# Designing a nanobody against a Bacteroidota plasmid stabilization protein

The target is a plasmid stabilization protein from Bacteroidota, or possibly one domain of it.

Target sequence: MTDNYRIIFHPLAEIEYLDSVSWYEDNRTGLGIQFIREIEKKLNIIETNPYLYPIKKQMFREAVIDVFPYVIVYKIYKRKKSITIYSVFHTSRNPALKYRR

Starting nanobody, numbered sequentially along the chain: QVQLVESGGGLVQAGGSLRLSCAASGFTLSNYLVYWYRQAPGKEREWVAAIGPSGSLTEYADSVKGRFTISRDNAKNTVYLQMNSLKPEDTAVYYCYVRRGEKYWGQGTQVTVSA

Predicted complex (target, then binder):
Amino acid sequence: MTDNYRIIFHPLAEIEYLDSVSWYEDNRTGLGIQFIREIEKKLNIIETNPYLYPIKKQMFREAVIDVFPYVIVYKIYKRKKSITIYSVFHTSRNPALKYRR
Amino acid sequence: QVQLVESGGGLVQAGGSLRLSCAASGFTLSNYLVYWYRQAPGKEREWVAAIGPSGSLTEYADSVKGRFTISRDNAKNTVYLQMNSLKPEDTAVYYCYVRRGEKYWGQGTQVTVSA
Repeated sequence: MTDNYRIIFHPLAEIEYLDSVSWYEDNRTGLGIQFIREIEKKLNIIETNPYLYPIKKQMFREAVIDVFPYVIVYKIYKRKKSITIYSVFHTSRNPALKYRR
Repeated sequence: QVQLVESGGGLVQAGGSLRLSCAASGFTLSNYLVYWYRQAPGKEREWVAAIGPSGSLTEYADSVKGRFTISRDNAKNTVYLQMNSLKPEDTAVYYCYVRRGEKYWGQGTQVTVSA
């Protein structure tokens, strides 16, 4: 049986996520909705299979979003049974910003 | 017992206003993003608005931007959706949603906007 992990957003990841939703919705009505759906889909996969996606740096793992140029950067906290989302990161940004938290 | 309960729905004429509430019990909302969704008959559930844990960041679907305002009162463990300038197209069951390890949906509150 898979463990139940709680997903928690780092405050900066929350900002990144909500800003991205706004950007897409401003671009075209309904894109914000589609973006939310794709992020939630990936979060469901991470929640049920936390170790599925590879470690890239300093125990941070990256899950690529299929339809949008974004990655979810997260870390597993095994003792707490929690997963912290550190970034909802647009892939055209400076990659050094992914892990600075 | 972890629960989200929506209230404040009803029948209103086009151009009118309603204020929806989403009250949480069994857990504290202050650490979580809270979303409002709605579902009209025969349509998929669609996102309406979102609010960050502190309440300082809010986002809206383009169809409601400028007319709806999401807010939160963390001391009352409640999130609100102020709905102004209502249109018949806003007719739907409105749900609040929180991801907290598990996904929690409220039971929904019906909003009906007559022409």

All structures and effects here are computed predictions, and none has been confirmed by experiment.

## Candidate 1: Y35T

What happens when the binder's Tyr35, in CDR1, shrinks to threonine?

Prediction: The candidate is predicted to bind more weakly than the starting design. Tyr35 only grazes the target's Tyr17, Ile36 and Glu40, yet with threonine the binder finds no reliable placement. The ring may fill space that a short side chain leaves empty.

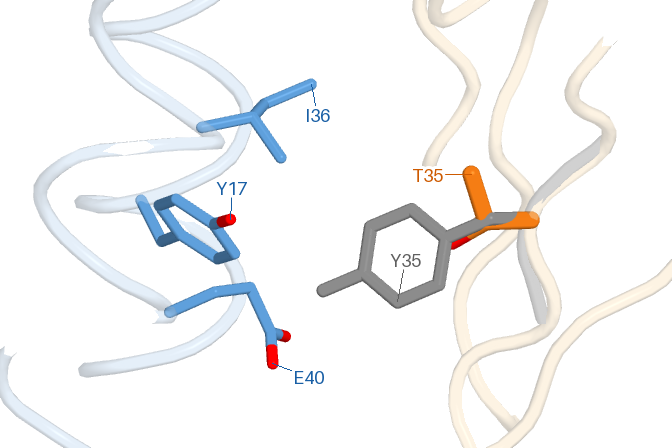
Y35T laid onto the earlier pose near target Tyr17, Ile36 and Glu40, with the old side chain gray, the new one orange and target residues blue. These views use one predicted model apiece and draw its polar contacts as dashes; the text goes by what most predictions agree on, which may be fewer bonds.

## Candidate 2: L33V

Can valine stand in for leucine at CDR1 position 33?

Prediction: This swap is predicted to be deleterious, so the starting design stays. Leu33 nestles against the target's Phe9, Glu14, Tyr17 and Leu18, while the valine version has no dependable pose. Valine is also hydrophobic, but it probably lacks the reach to fill this patch.

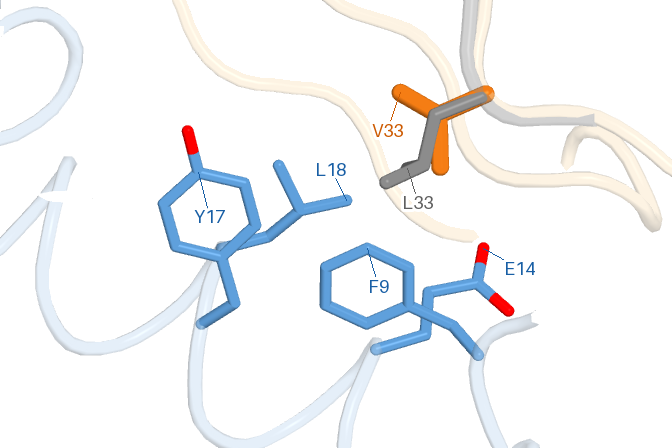
L33V overlaid on the earlier pose, with target Phe9, Glu14, Tyr17 and Leu18.

## Candidate 3: E59I and G101D

What follows from placing isoleucine at 59 in CDR2 and aspartate at 101 in CDR3?

Prediction: The candidate is predicted to bind far more tightly and becomes the best design so far, carrying both swaps forward. Glu59 lies against the target's Leu18 and hydrogen-bonds to Ser22, but sits near the like-charged Asp19. Ile59 gives up that bond, removes the likely repulsion and covers Leu18, Val21 and Ser22.

Gly101 only brushes the target around Arg6, whereas Asp101 rests against Arg6 and makes a backbone hydrogen bond to Asn4. The binder's Arg100 also gains contact with target Arg6 and a backbone bond to Ile7. Either swap, or both, could supply the gain.

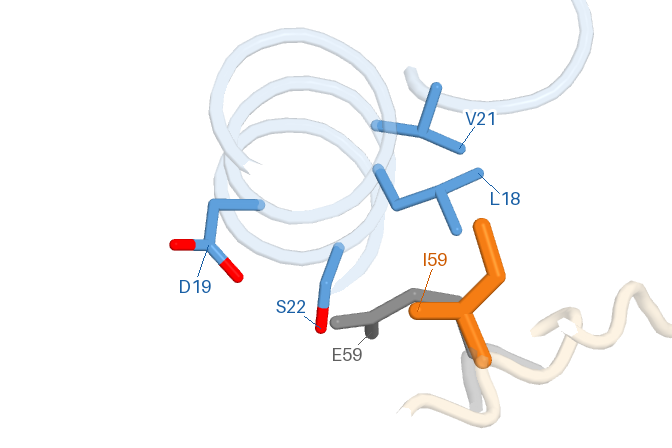
E59I beside target Leu18, Asp19, Val21 and Ser22.

## Candidate 4: D101T

How does threonine fare in place of the binder's new Asp101?

Prediction: Much weaker binding is predicted, and Asp101 is kept. Its contacts with target Asn4 and Arg6 give way to an uncertain pose. The negative charge may suit the positive Arg6, or threonine's branching may hinder a loop shape open to aspartate and glycine.

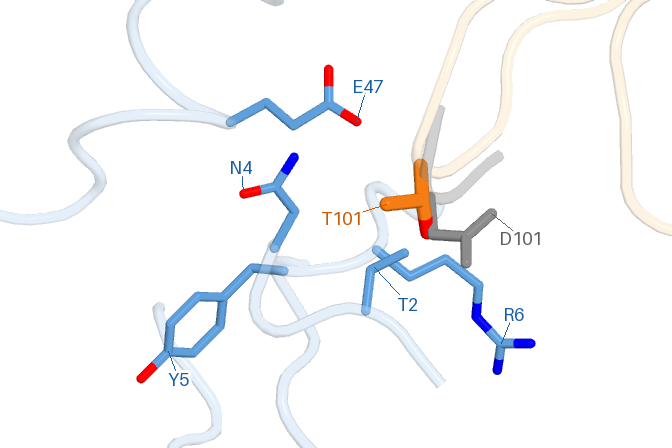
D101T with target Asn4, Tyr5 and Arg6.

## Candidate 5: Y35R and D101A

What if the binder takes arginine at 35 and alanine at 101?

Prediction: The pair is predicted to be strongly deleterious. In the best design so far, Tyr35 hydrogen-bonds to target Tyr17 and Asp101 meets Asn4 and Arg6. The candidate cannot be placed reliably. Both positions have already proved sensitive, so the loss cannot be assigned to one.

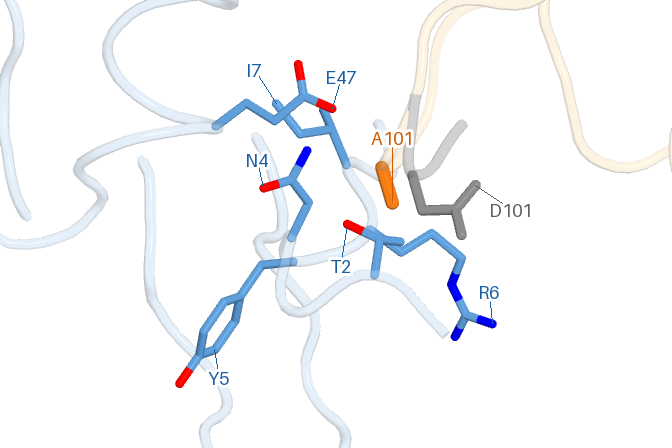
D101A laid onto the earlier pose, near target Asn4, Arg6 and Ile7.

## Candidate 6: G52Y and D101Q

How does the binder respond to tyrosine at CDR2 position 52 with glutamine at 101?

Prediction: It is predicted to bind far more weakly. Gly52 lies just within reach of target Glu14 and Leu18, where a ring might be crowded. Glutamine removes Asp101's charge beside target Arg6. No trustworthy pose emerges to separate these explanations.

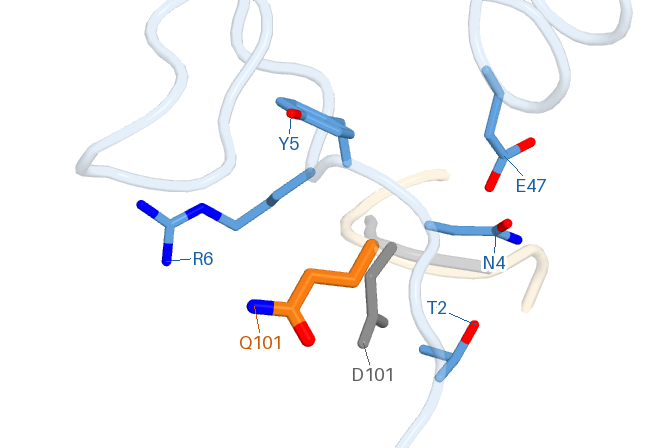
D101Q overlaid on the earlier pose, with target Asn4, Tyr5 and Arg6.

## Candidate 7: R100K and D101N

What do two conservative swaps in CDR3 do?

Prediction: Together they are predicted to be highly deleterious. Arg100 leans on target Arg6 despite their like charges and bonds to the Ile7 backbone, but the candidate's position is unresolved. Lysine keeps the positive charge while asparagine removes the neighboring negative one, perhaps leaving repulsion from Arg6 unbalanced.

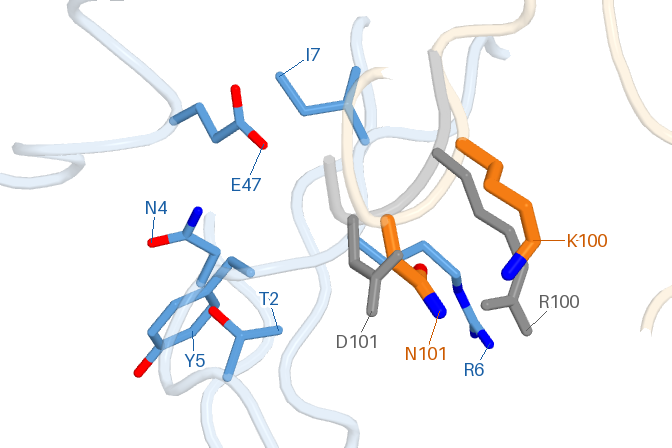
R100K and D101N laid onto the earlier pose, near target Asn4, Arg6 and Ile7.

## Candidate 8: L33D and G52F

What comes of aspartate at binder position 33 and phenylalanine at 52?

Prediction: Binding is predicted to be much weaker, with no settled pose. Aspartate brings a negative charge to Leu33's largely hydrophobic patch, next to target Glu14. Phenylalanine adds bulk where glycine just reaches Glu14 and Leu18. Either could be responsible.

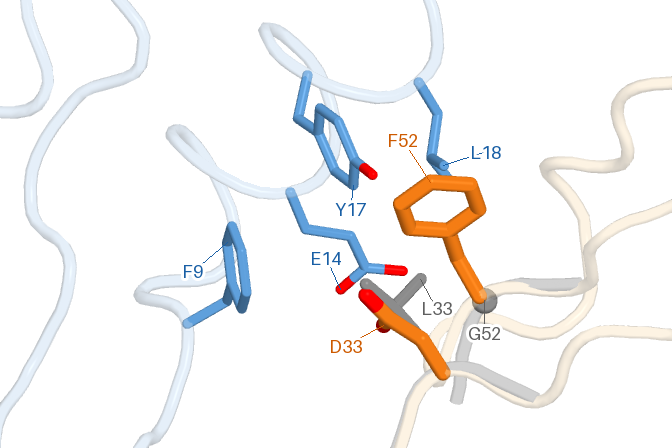
L33D and G52F overlaid on the earlier pose, with target Phe9, Glu14, Tyr17 and Leu18.

## Candidate 9: L33W

How does the larger tryptophan do at binder position 33?

Prediction: The swap is predicted to be strongly deleterious. Leucine's fit against target Phe9, Glu14, Tyr17 and Leu18 is replaced by no credible arrangement. Since smaller valine also loses ground, the site seems to select for size and shape as well as hydrophobicity.

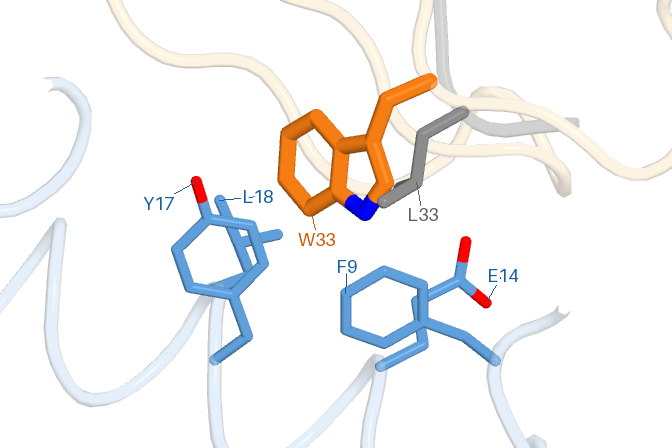
L33W among target Phe9, Glu14, Tyr17 and Leu18.

## Candidate 10: G52V

What about valine in place of the binder's Gly52?

Prediction: This candidate is predicted to bind more tightly, and Val52 joins the best design so far. Like glycine, valine only skims target Glu14 and Leu18, though it also reaches Ile15. The binder's Ala50 now settles against Leu18, while its Tyr35 loses the hydrogen bond to Tyr17. A small hydrophobic group may improve CDR2's seating on this helix.

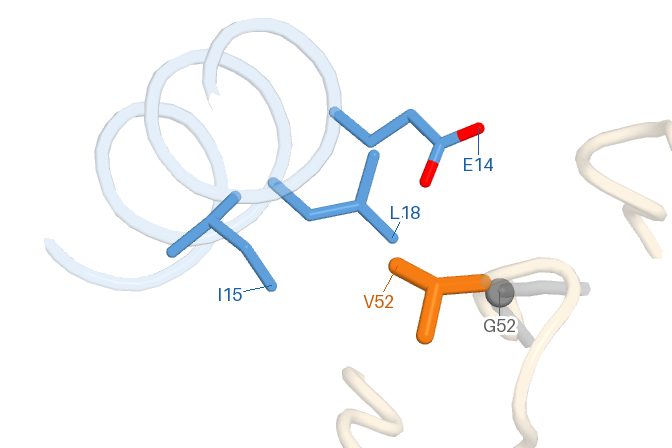
G52V near target Glu14, Ile15 and Leu18.

## Candidate 11: I51G

What happens if the neighboring Ile51 in CDR2 loses its side chain?

Prediction: The swap is predicted to be neutral and is not carried forward. Both residues make only glancing contact with target Leu18, although the binder's Val52 now sits against Glu14. The isoleucine side chain appears to add little to the interface.

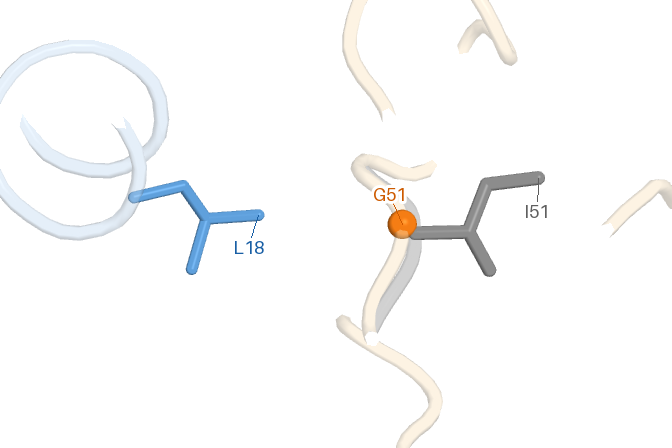
I51G beside target Leu18.

## Candidate 12: Y32F

What is the effect of removing the hydroxyl from Tyr32 in CDR1?

Prediction: The candidate is predicted to bind far more weakly. Tyr32 lightly touches target Arg6 and Ile7, while Phe32 keeps no consistent contact, and the binder's Arg100 stops resting against Arg6. The hydroxyl may help organize this corner, but such light contacts do not fully explain so large a loss.

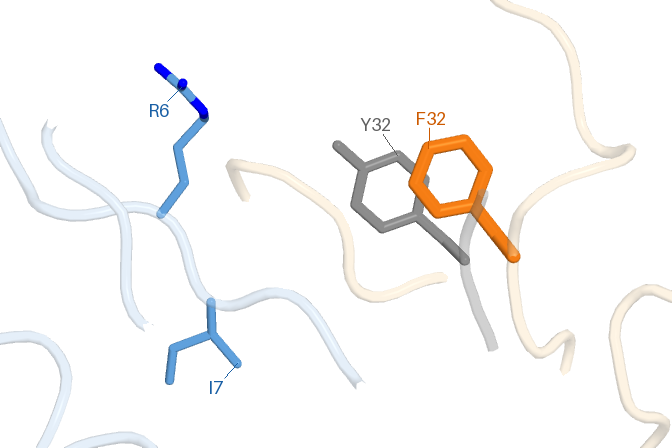
Y32F with target Arg6 and Ile7.

## Candidate 13: Y32A and Y35K

How does CDR1 fare with alanine at 32 and lysine at 35?

Prediction: The combination is predicted to be severely deleterious, leaving no convincing pose. It removes the ring near target Arg6 and Ile7 and the ring near Tyr17 and Glu40. Lysine could in principle pair with Glu40, but nothing suggests that this compensates. The separate costs are unknown.

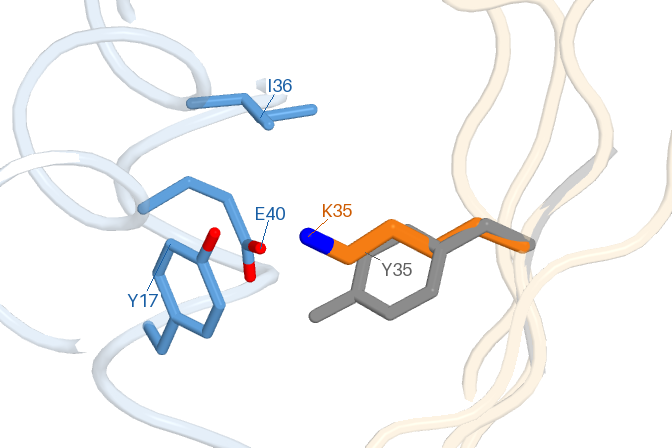
Y35K laid onto the earlier pose, near target Tyr17, Ile36 and Glu40.

## Candidate 14: Y32L and R100F

What if binder positions 32 and 100 become leucine and phenylalanine?

Prediction: The pair is predicted to be neutral, and the best design so far is unchanged. Leu32 loses tyrosine's faint target contacts. Phe100 keeps Arg100's contact with target Arg6 and its backbone bond to Ile7, without the like charge. That relief may offset a cost at 32, though neither swap is isolated. Tyr32 is evidently dispensable in at least this setting.

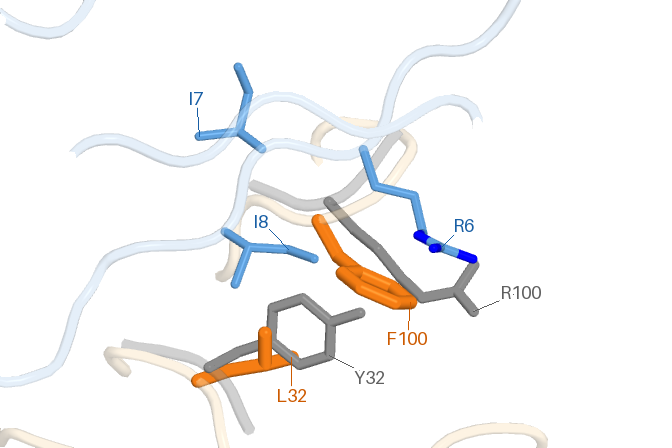
Y32L and R100F near target Arg6, Ile7 and Ile8.

## Candidate 15: I59E and D101G

With Val52 in place, what does restoring the binder's original Glu59 and Gly101 do?

Prediction: Much weaker binding is predicted. Glu59 regains its hydrogen bond to target Ser22 but loses isoleucine's contacts with Leu18 and Val21. Gly101 merely skirts Arg6, and the binder's Arg100 and Leu33 lose contact with target Arg6 and Phe9, respectively. This supports keeping Ile59 and Asp101 without showing which matters more.

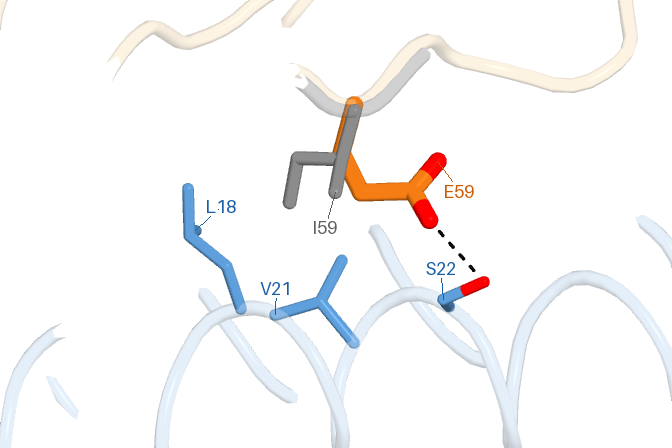
I59E beside target Leu18, Val21 and Ser22.

## Candidate 16: L57F and Y97N

What results from phenylalanine at 57 in CDR2 and asparagine at 97 in CDR3?

Prediction: The candidate is predicted to bind far more weakly. Phe57 covers target Ile15 and Leu18 as leucine does, but Asn97 loses Tyr97's hydrogen bond and close contact with Glu40. The binder shifts, gaining some contacts while its Leu33 and Pro53 leave target Glu14. The shorter residue at 97 is a plausible cause, though it is not tested alone.

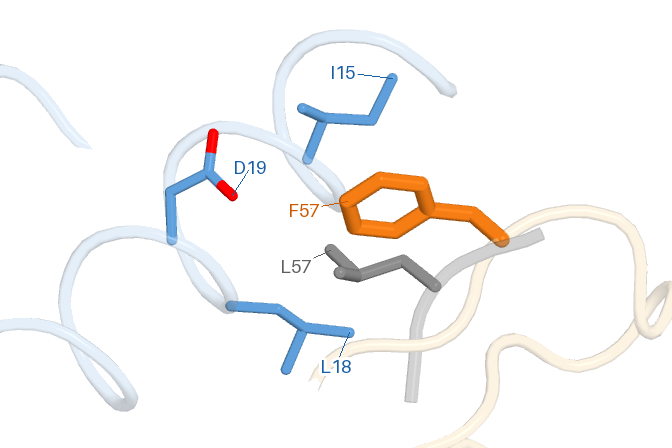
L57F with target Ile15, Leu18 and Asp19.

## Candidate 17: L57R and R100A

What happens with arginine at binder position 57 and alanine at 100?

Prediction: These swaps are predicted to be beneficial, and both enter the best design so far. Arg57 keeps leucine's contact with target Ile15 and trades Leu18 for a salt bridge to Asp19. Ala100 gives up the backbone bond to Ile7 and hardly reaches Arg6, but it removes the like-charge pairing there. The binder's Tyr35 also regains its bond to target Tyr17 and meets Ile36. Better charge matching at either site could explain the gain.

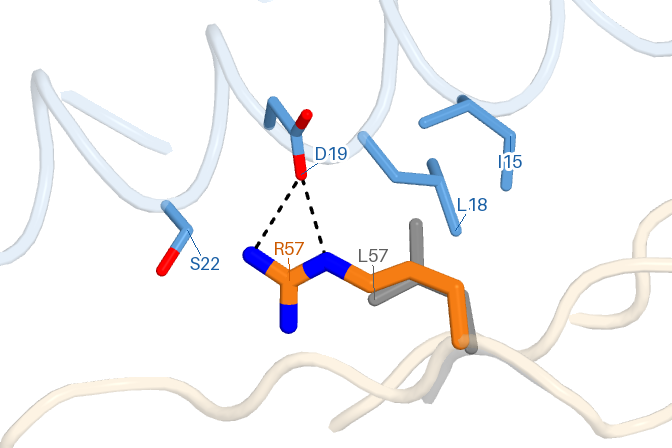
L57R near target Ile15, Leu18, Asp19 and Ser22.

## Candidate 18: Y35E

Can glutamate take over from the binder's Tyr35?

Prediction: The swap is predicted to be strongly deleterious. Tyrosine now hydrogen-bonds to target Tyr17 and lies against Ile36, whereas glutamate yields no reliable pose. Like every replacement tried here it lacks the ring, and it may also be repelled by target Glu40.

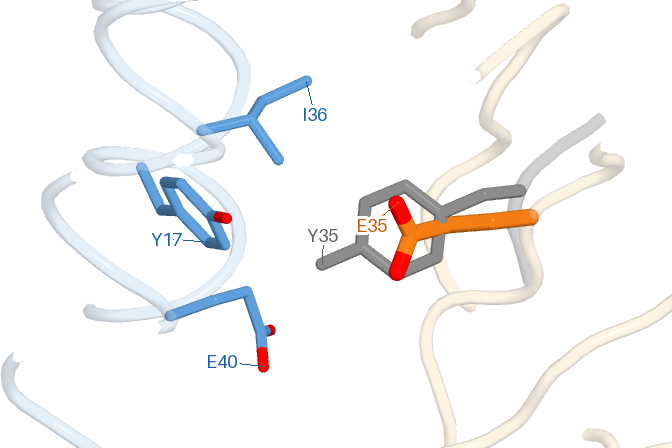
Y35E overlaid on the earlier pose, with target Tyr17, Ile36 and Glu40.

## Candidate 19: R57E and A100D

How does the binder do with acidic residues at both 57 and 100?

Prediction: It is predicted to bind far more weakly, and its placement becomes uncertain. Glu57 replaces the salt-bridge partner of target Asp19 with a like charge, a likely penalty. Asp100 might seem to suit target Arg6, which alanine scarcely contacts, but its own effect cannot be separated.

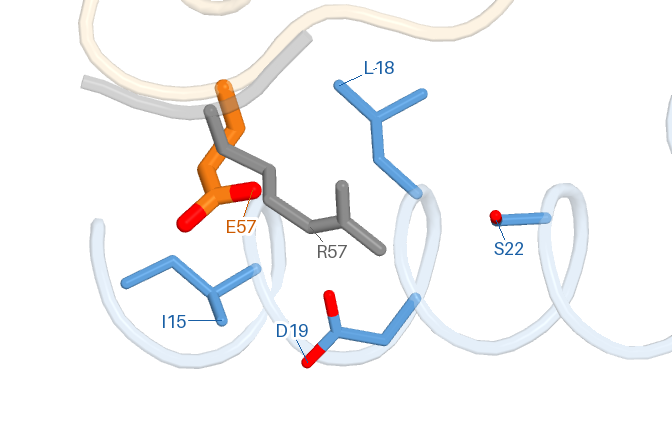
R57E laid onto the earlier pose, near target Ile15, Leu18, Asp19 and Ser22.

## The final design: G52V, L57R, E59I, R100A and G101D

Candidate 17 is the overall best. It has a confidently modelled interface and is predicted to bind far more tightly than the starting design.

Final sequence: QVQLVESGGGLVQAGGSLRLSCAASGFTLSNYLVYWYRQAPGKEREWVAAIVPSGSRTIYADSVKGRFTISRDNAKNTVYLQMNSLKPEDTAVYYCYVRADEKYWGQGTQVTVSA

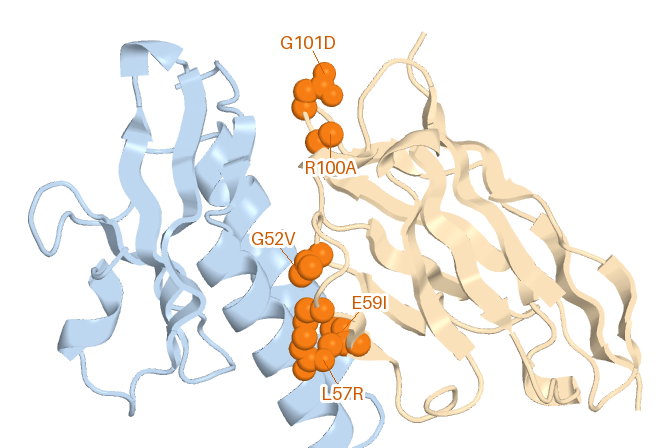
The whole final complex, with the target pale blue, the binder pale orange and the side chains that differ from the start as orange spheres.

## What this target wants from a binder

The predictions favor compact hydrophobic side chains along the target helix bearing Leu18 and Val21, supplied by the binder's Leu33, Ala50, Val52 and Ile59. Binder Trp47 spans from Val21 to Ile33 and Ile36 on another target helix. Tyrosine is favored at binder position 35, against target Tyr17 and Ile36, and is worth keeping at 97, against Glu40.

Around this core, the predictions favor complementary charges. Binder Arg57 pairs with target Asp19, Lys65 with Asp26, Arg99 with Glu40 and Glu47, and Glu44 with Arg37. Binder Asp62 and Lys103 add hydrogen bonds to target Thr29 and Asn44. Of these, only position 57 is varied, and never alone.

Near target Arg6, the favored binder has a hydrogen-bonding Tyr32, an uncharged residue at 100 and aspartate at 101. Every candidate that replaces Asp101 is predicted to bind much more weakly, although it shows no clear target contact in the final model and its role may be indirect.

The predictions argue against resizing the binder's Leu33, replacing Tyr35 or making Y32F alone. With less certainty, because the swaps come in pairs, they also disfavor aromatic rings at 52, asparagine at 97, and acidic residues at 57 or 59 near the target's Asp19.